User: The target is a STAS/SEC14 domain-containing protein from Sphingomonadales: MEQLERTQEIRTDRAHSELHFTIGGFWTLETMRKFLDELAKAATPFIKARETFSALGDLRHFVPQDRETADAIRQSLLLAQTNGLTRFAVVSESSLVRMQYRRITSGLDVEFFDTPSDAEEWLRTARAP
The starting nanobody is: EVQLVESGGGLVQPGGSLRLSCAASGFDFEDYYMSWVRQAPGKGLEWIGRIDLLDDAEYNPSLKSLVTISRDNSKNTLYLQMNSLRAEDTATYYCAKVYWFTLDPGDIDGMEYWGQGTTVTVSS

Predicted structure:
Amino acid sequence: MEQLERTQEIRTDRAHSELHFTIGGFWTLETMRKFLDELAKAATPFIKARETFSALGDLRHFVPQDRETADAIRQSLLLAQTNGLTRFAVVSESSLVRMQYRRITSGLDVEFFDTPSDAEEWLRTARAP
Amino acid sequence: EVQLVESGGGLVQPGGSLRLSCAASGFDFEDYYMSWVRQAPGKGLEWIGRIDLLDDAEYNPSLKSLVTISRDNSKNTLYLQMNSLRAEDTATYYCAKVYWFTLDPGDIDGMEYWGQGTTVTVSS
């Protein structure tokens, strides 16, 4: 059963330079824009320090969104890349969510995972800058 | 509640200079991109420039030599310095708080809140 209740959570992990968020349910363009504003504001400490950062999105309760909402998400990600986002780990087992997010994240360093712990491991694996 | 109040407009001679101010309240001013936009009489909106979180600005290429955008975060105030003004610079000038997710700086739909504007008239 799809979870229709909109859910959202944002936290930062300063020790690992990571921005973590959880989103679930169905969104409108208006509600997504407000969330993207809050998410971007949470990245402010990294941006002001001129530091790169990575992100983990827990989308296990998220469903595919309409075109305008998906476009807003993509614009947010492209701006985040300009501001230092390096890797983005997406947690979802839904083939439809993964398909939408592959389009949204085209051109970015993104990987998909079934669990948050696998995503965190990937984000923290040693890599070239 | 977000409020943006422009000031500093008025009558100025061709070749003159003018500094506009935008007083901001109701949000964490230093954490947002801010933009200046103008509208000449009978014309559409024209994006002037946008300042980022590091106080670096990008400008409409056609206006780049005319303007400088800066801000003073201790006063929650955005500035637009205009130099070598011409009659064609006569317009109402607005400041805007920009949605964080907006990649295209000239996208008017990416501007969440607007001031009421301040009018600049360049005339002999």
How does it sit on the target?

Model: It covers a mostly helical surface. Numbering each chain sequentially, the binder's CDR1 forms salt bridges from D28 to target K41 and from E30 and D31 to target K48, while Y33 hydrogen-bonds to target N83. In CDR2, L53 and L54 lie against target T44, I47, K48 and R50. In CDR3, W100 rests on target D37, A40 and I47, with Y99, F101 and L103 also making contact. This structure and all the binding effects that follow are computed estimates that experiments would have to confirm.

User: What do L54G and Y99F do?

Model: This candidate is predicted to bind worse than the start. L54 lies against target K48 and R50, and Y99 against target R33. Glycine removes a side chain and phenylalanine a hydroxyl, but the candidate cannot be placed reliably, and either loss could matter.

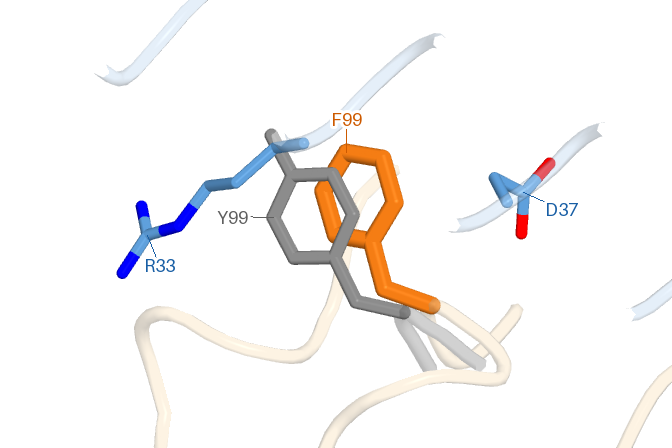
Y99F beside target R33 and D37, with the old side chain gray, the new one orange and target residues blue. In every panel, a dashed line is a polar contact in that particular model; some don't hold up in repeat predictions, and the text doesn't count them.

User: And K97Y with F101T?

Model: The pair comes out behind the start. In CDR3, K97 only grazes target D37, whereas F101 rests on target R33 and S76. Threonine may be too small to replace the ring, though the new arrangement is uncertain and K97Y may contribute.

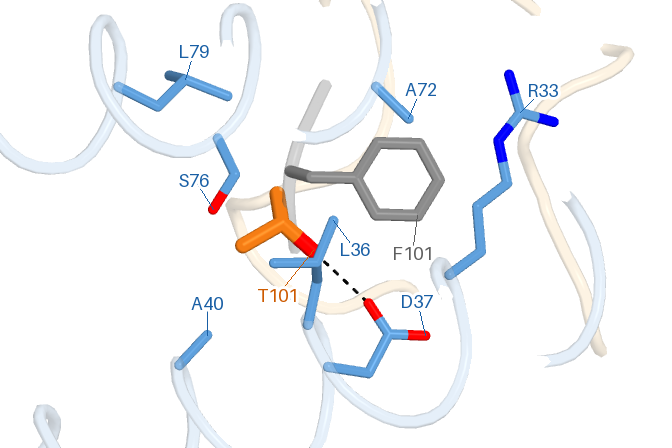
F101T near target R33, L36 and S76.

User: What about F101Y with G106P?

Model: The modelled interface deteriorates, leaving no dependable structure. Tyrosine retains the ring that meets target R33, and G106 has no lasting target contact. Proline might restrict the shape of CDR3, but this pair cannot separate the effects.

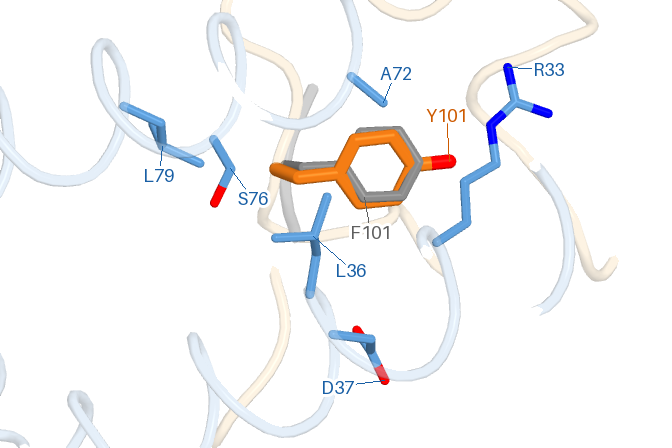
F101Y near target R33, L36 and S76.

User: How does W100K fare?

Model: It is predicted to bind worse. W100 covers target D37, A40 and I47 and makes a backbone hydrogen bond with D37. Lysine's placement is unresolved, but a thin, charged chain probably cannot replace that broad ring, even with an acid nearby.

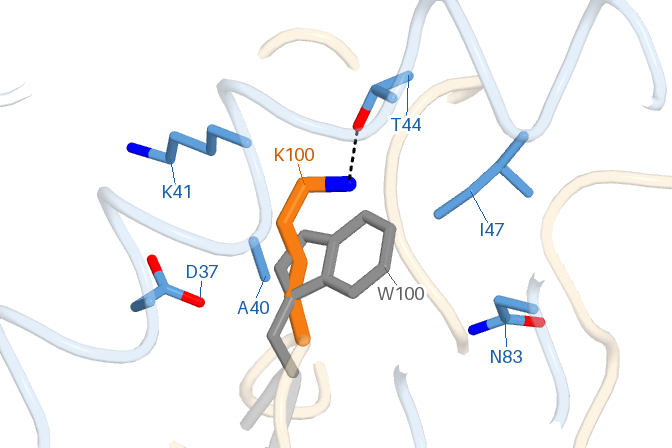
W100K among target D37, A40 and I47.

User: And F101N with D109E?

Model: This comes out behind, so the start remains the current lead. Polar asparagine replaces the ring against target R33 and S76, while D109 hardly reaches R33. Lost aromatic packing is a plausible cause, although the mutations are paired and their new contacts unclear.

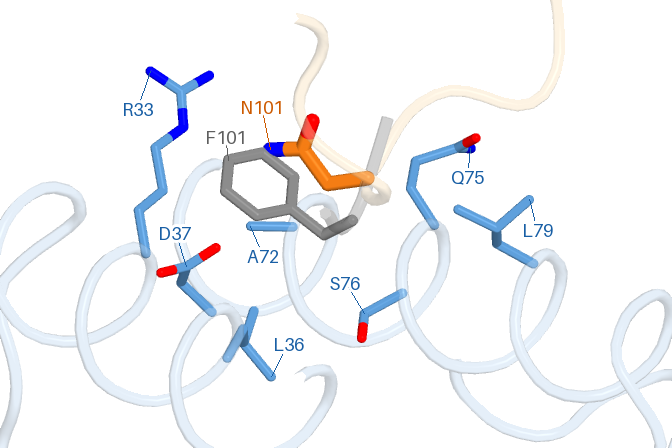
F101N near target R33, L36 and S76.

User: What does L103Y do?

Model: The modelled interface improves, and this becomes the current lead. Tyrosine keeps leucine's contacts with target L78 and L79 and also reaches Q75, suggesting that the larger ring covers this helix more fully. Elsewhere, binder Y32 settles against target K41, and binder Y33 against target L79.

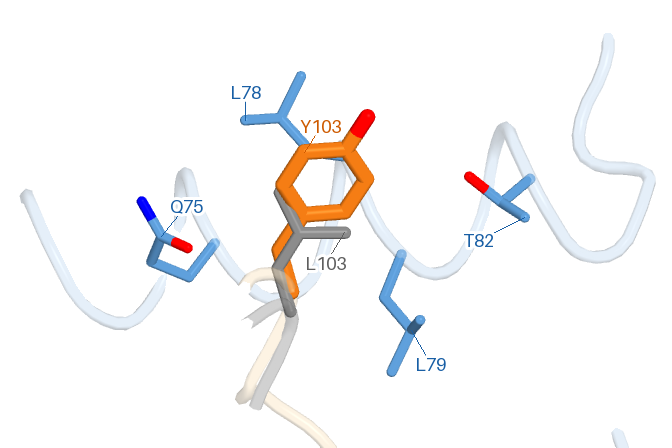
L103Y beside target Q75, L78 and L79.

User: What about Y33D with Y103T?

Model: That candidate falls far behind the current lead. Both tyrosines touch target L79, and Y33 also hydrogen-bonds to target N83. No trustworthy structure emerges, but small polar replacements would probably leave this hydrophobic patch poorly covered.

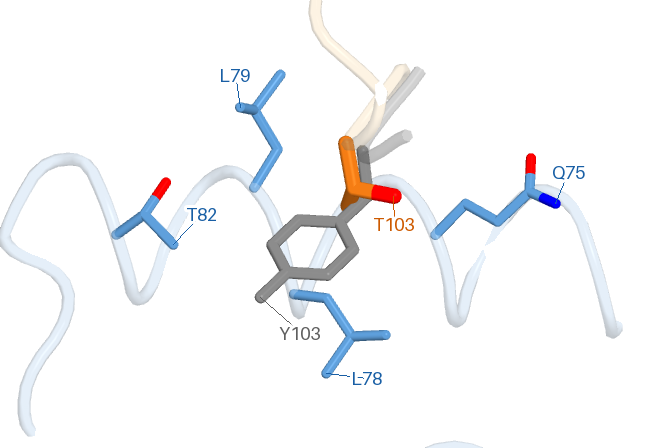
Y103T beside target Q75, L78 and L79.

User: And E30D with D104H?

Model: The pair is predicted to bind far better, and both join Y103 in the current lead. The shorter D30 keeps the salt bridge to target K48 and now also nestles against it. In CDR3, H104 only brushes target Q75, as D104 does. Binder D31 gains a hydrogen bond to target T44, L53 reaches target K48 and W100 reaches target N83, while Y99 and F101 lose target R33 and S76, respectively. A closer fit around K48 may explain the gain, but neither mutation is tested alone.

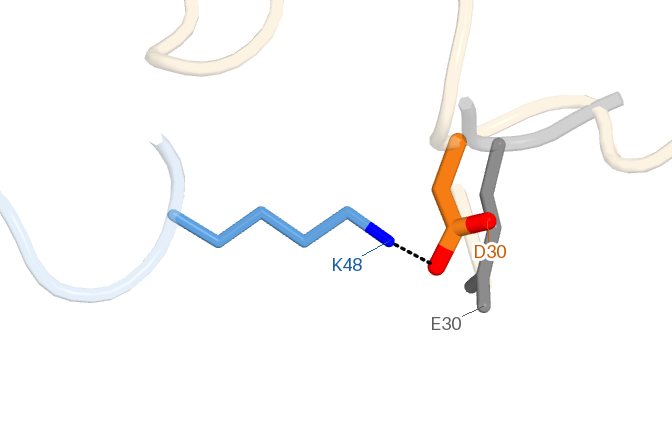
E30D beside target K48.

User: How do D28W and W100H fare?

Model: The modelled interface deteriorates sharply. W28 touches target K41 but cannot form aspartate's salt bridge. H100 keeps the backbone hydrogen bond with target D37, yet its packing shrinks to A40, giving up D37, I47, L79 and N83. The binder also shifts, plausibly through losing both charge pairing and ring surface.

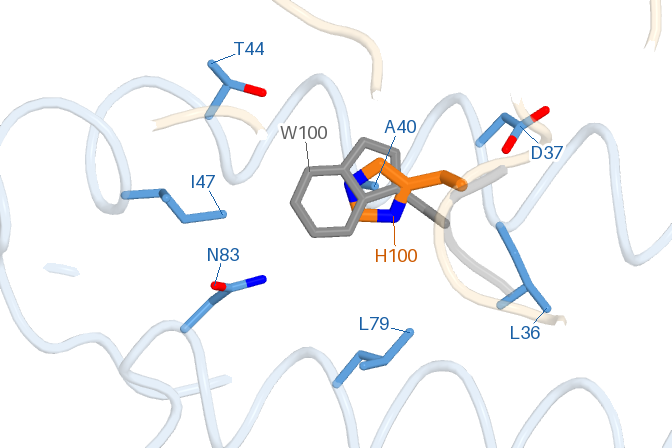
W100H among target D37, A40, I47 and L79.

User: What happens with Y32R and Y99E?

Model: They come out far behind. R32 trades a hydrogen bond to target D37 for a salt bridge, but sits near the positive target K41. E99 puts an acid beside D37, where tyrosine provides packing, and binder W100 loses its backbone hydrogen bond. Repulsion between like charges may outweigh the new bridge.

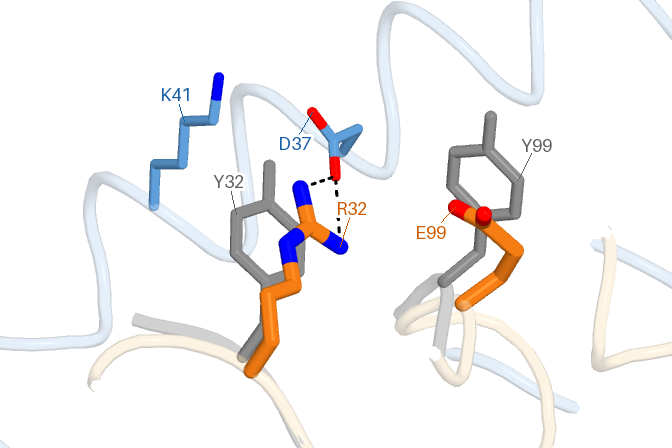
Y32R and Y99E beside target D37 and K41.

User: And D28L with D107P?

Model: This candidate is predicted to bind far worse. Leucine cannot keep the salt bridge to target K41. D107 scarcely meets target Q75, though proline could distort CDR3. Without a reliable placement, both explanations remain tentative.

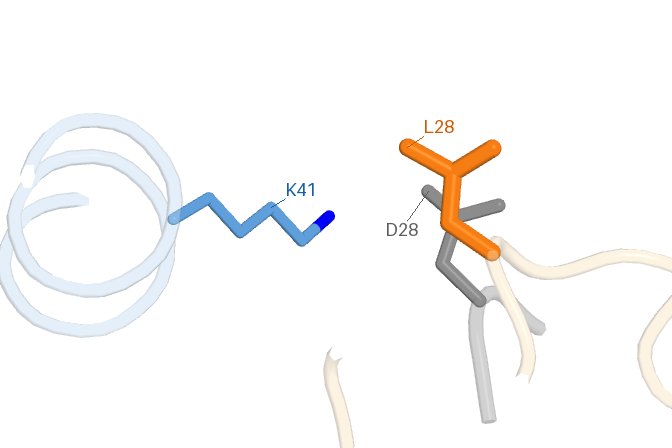
D28L beside target K41.

User: What does L53T do alone?

Model: It comes out far behind. L53 fits against target T44, I47 and K48 along a helix. Threonine's contacts are uncertain, but it is shorter and more polar, so it probably fills that space poorly.

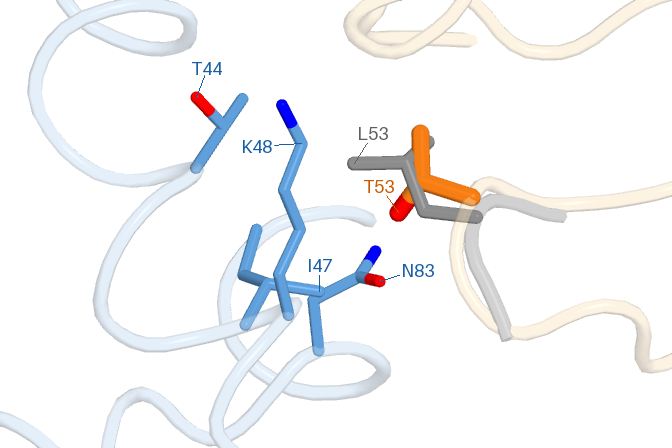
L53T laid onto the current lead's pose, near target T44, I47 and K48.

User: What about Y33R with L54F?

Model: The modelled interface deteriorates greatly. R33 still touches target L79 but loses the hydrogen bond to N83. F54 keeps target K48 and R50 and adds I47, while binder L53 loses target T44 and I47. The bulkier ring may displace its neighbor, though Y33R could matter as much.

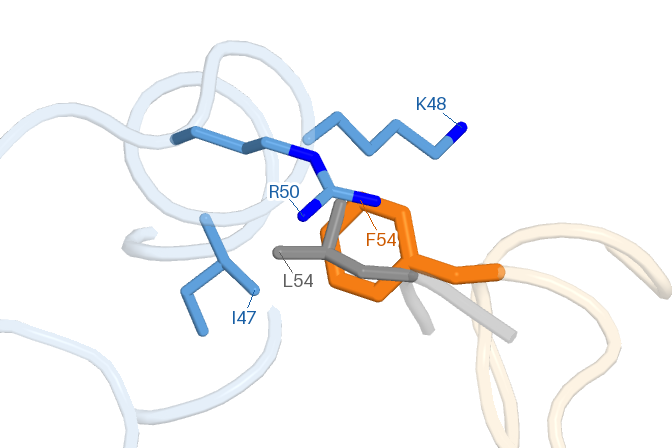
L54F beside target I47, K48 and R50.

User: And D31T?

Model: Predicted binding is about the same, so the current lead keeps D31. Threonine still touches target T44 but gives up the hydrogen bond there, the K41 contact and the K48 salt bridge. These seem dispensable, perhaps because binder D30 still pairs with K48.

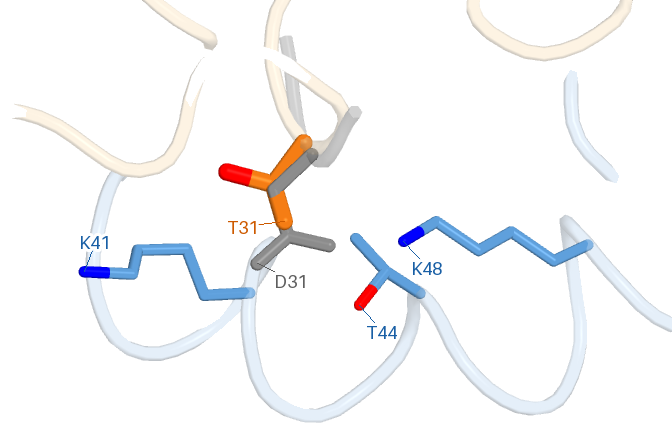
D31T near target K41, T44 and K48.

User: How do D55G and D109S fare?

Model: They come out ahead, and both enter the current lead. Position 55 in CDR2 makes no consistent target contact before or after, and S109 gains only a glancing touch on target R33. The contacts do not explain this gain.

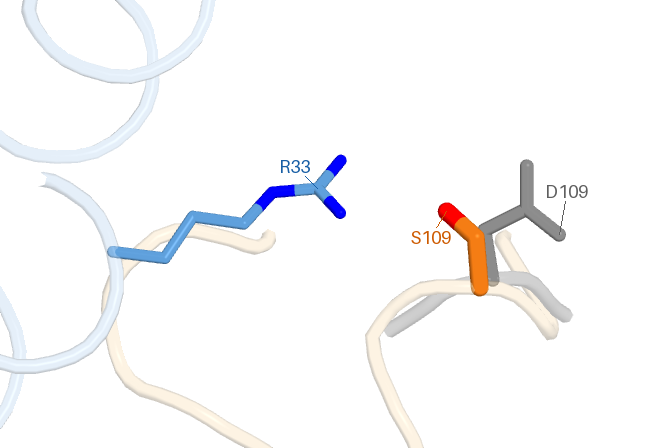
D109S near target R33.

User: What about F101Y by itself?

Model: The prediction is essentially level, and F101 stays. Tyrosine keeps the contact with target R33 but loses L36. This tolerance suggests that G106P is the liability in the earlier pairing, although the surrounding sequence differs.

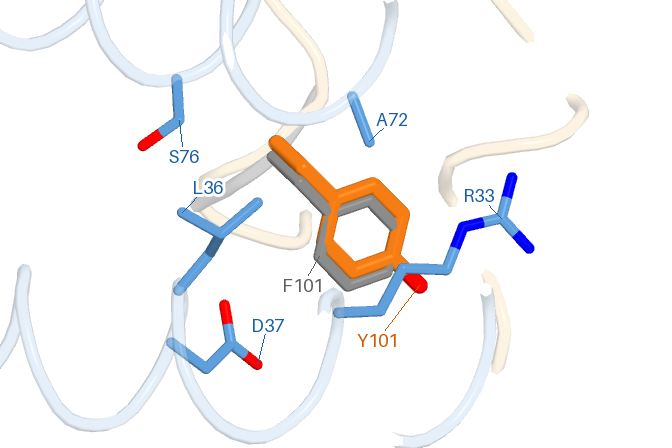
F101Y near target R33 and L36.

User: Which design is best overall?

Model: The one carrying E30D, D55G, L103Y, D104H and D109S is predicted to bind far better than the start, with a confidently modelled interface. Its sequence is: EVQLVESGGGLVQPGGSLRLSCAASGFDFDDYYMSWVRQAPGKGLEWIGRIDLLGDAEYNPSLKSLVTISRDNSKNTLYLQMNSLRAEDTATYYCAKVYWFTYHPGDISGMEYWGQGTTVTVSS

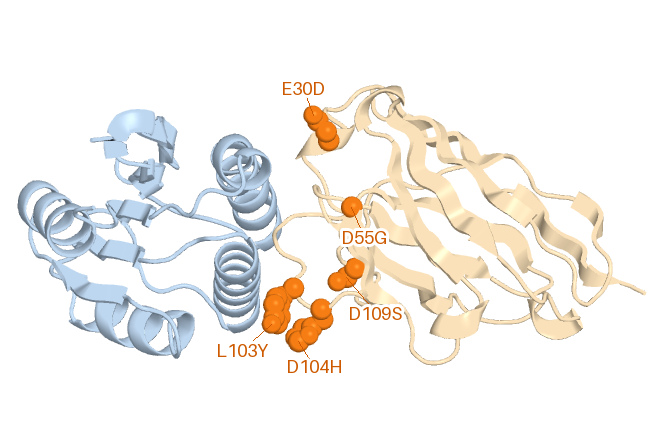
The final complex, with the target pale blue, the binder pale orange and side chains that differ from the start as orange spheres.

User: What does this target want from a binder?

Model: The predictions favor a hydrophobic, aromatic center bordered by acids. Single mutations give the clearest support: tryptophan at 100 over target D37, A40 and I47, leucine at 53 against target T44 and I47, and tyrosine at 103 along target Q75, L78 and L79. Position 101 accepts phenylalanine or tyrosine, and 31 tolerates threonine.

Paired mutations suggest, less firmly, aspartates at 28 and 30 for target K41 and K48, tyrosines at 32, 33 and 99, and leucine at 54. The predictions disfavor shrinking the central side chains and, more tentatively, placing like charges beside target D37 or K41 or prolines at binder positions 106 and 107.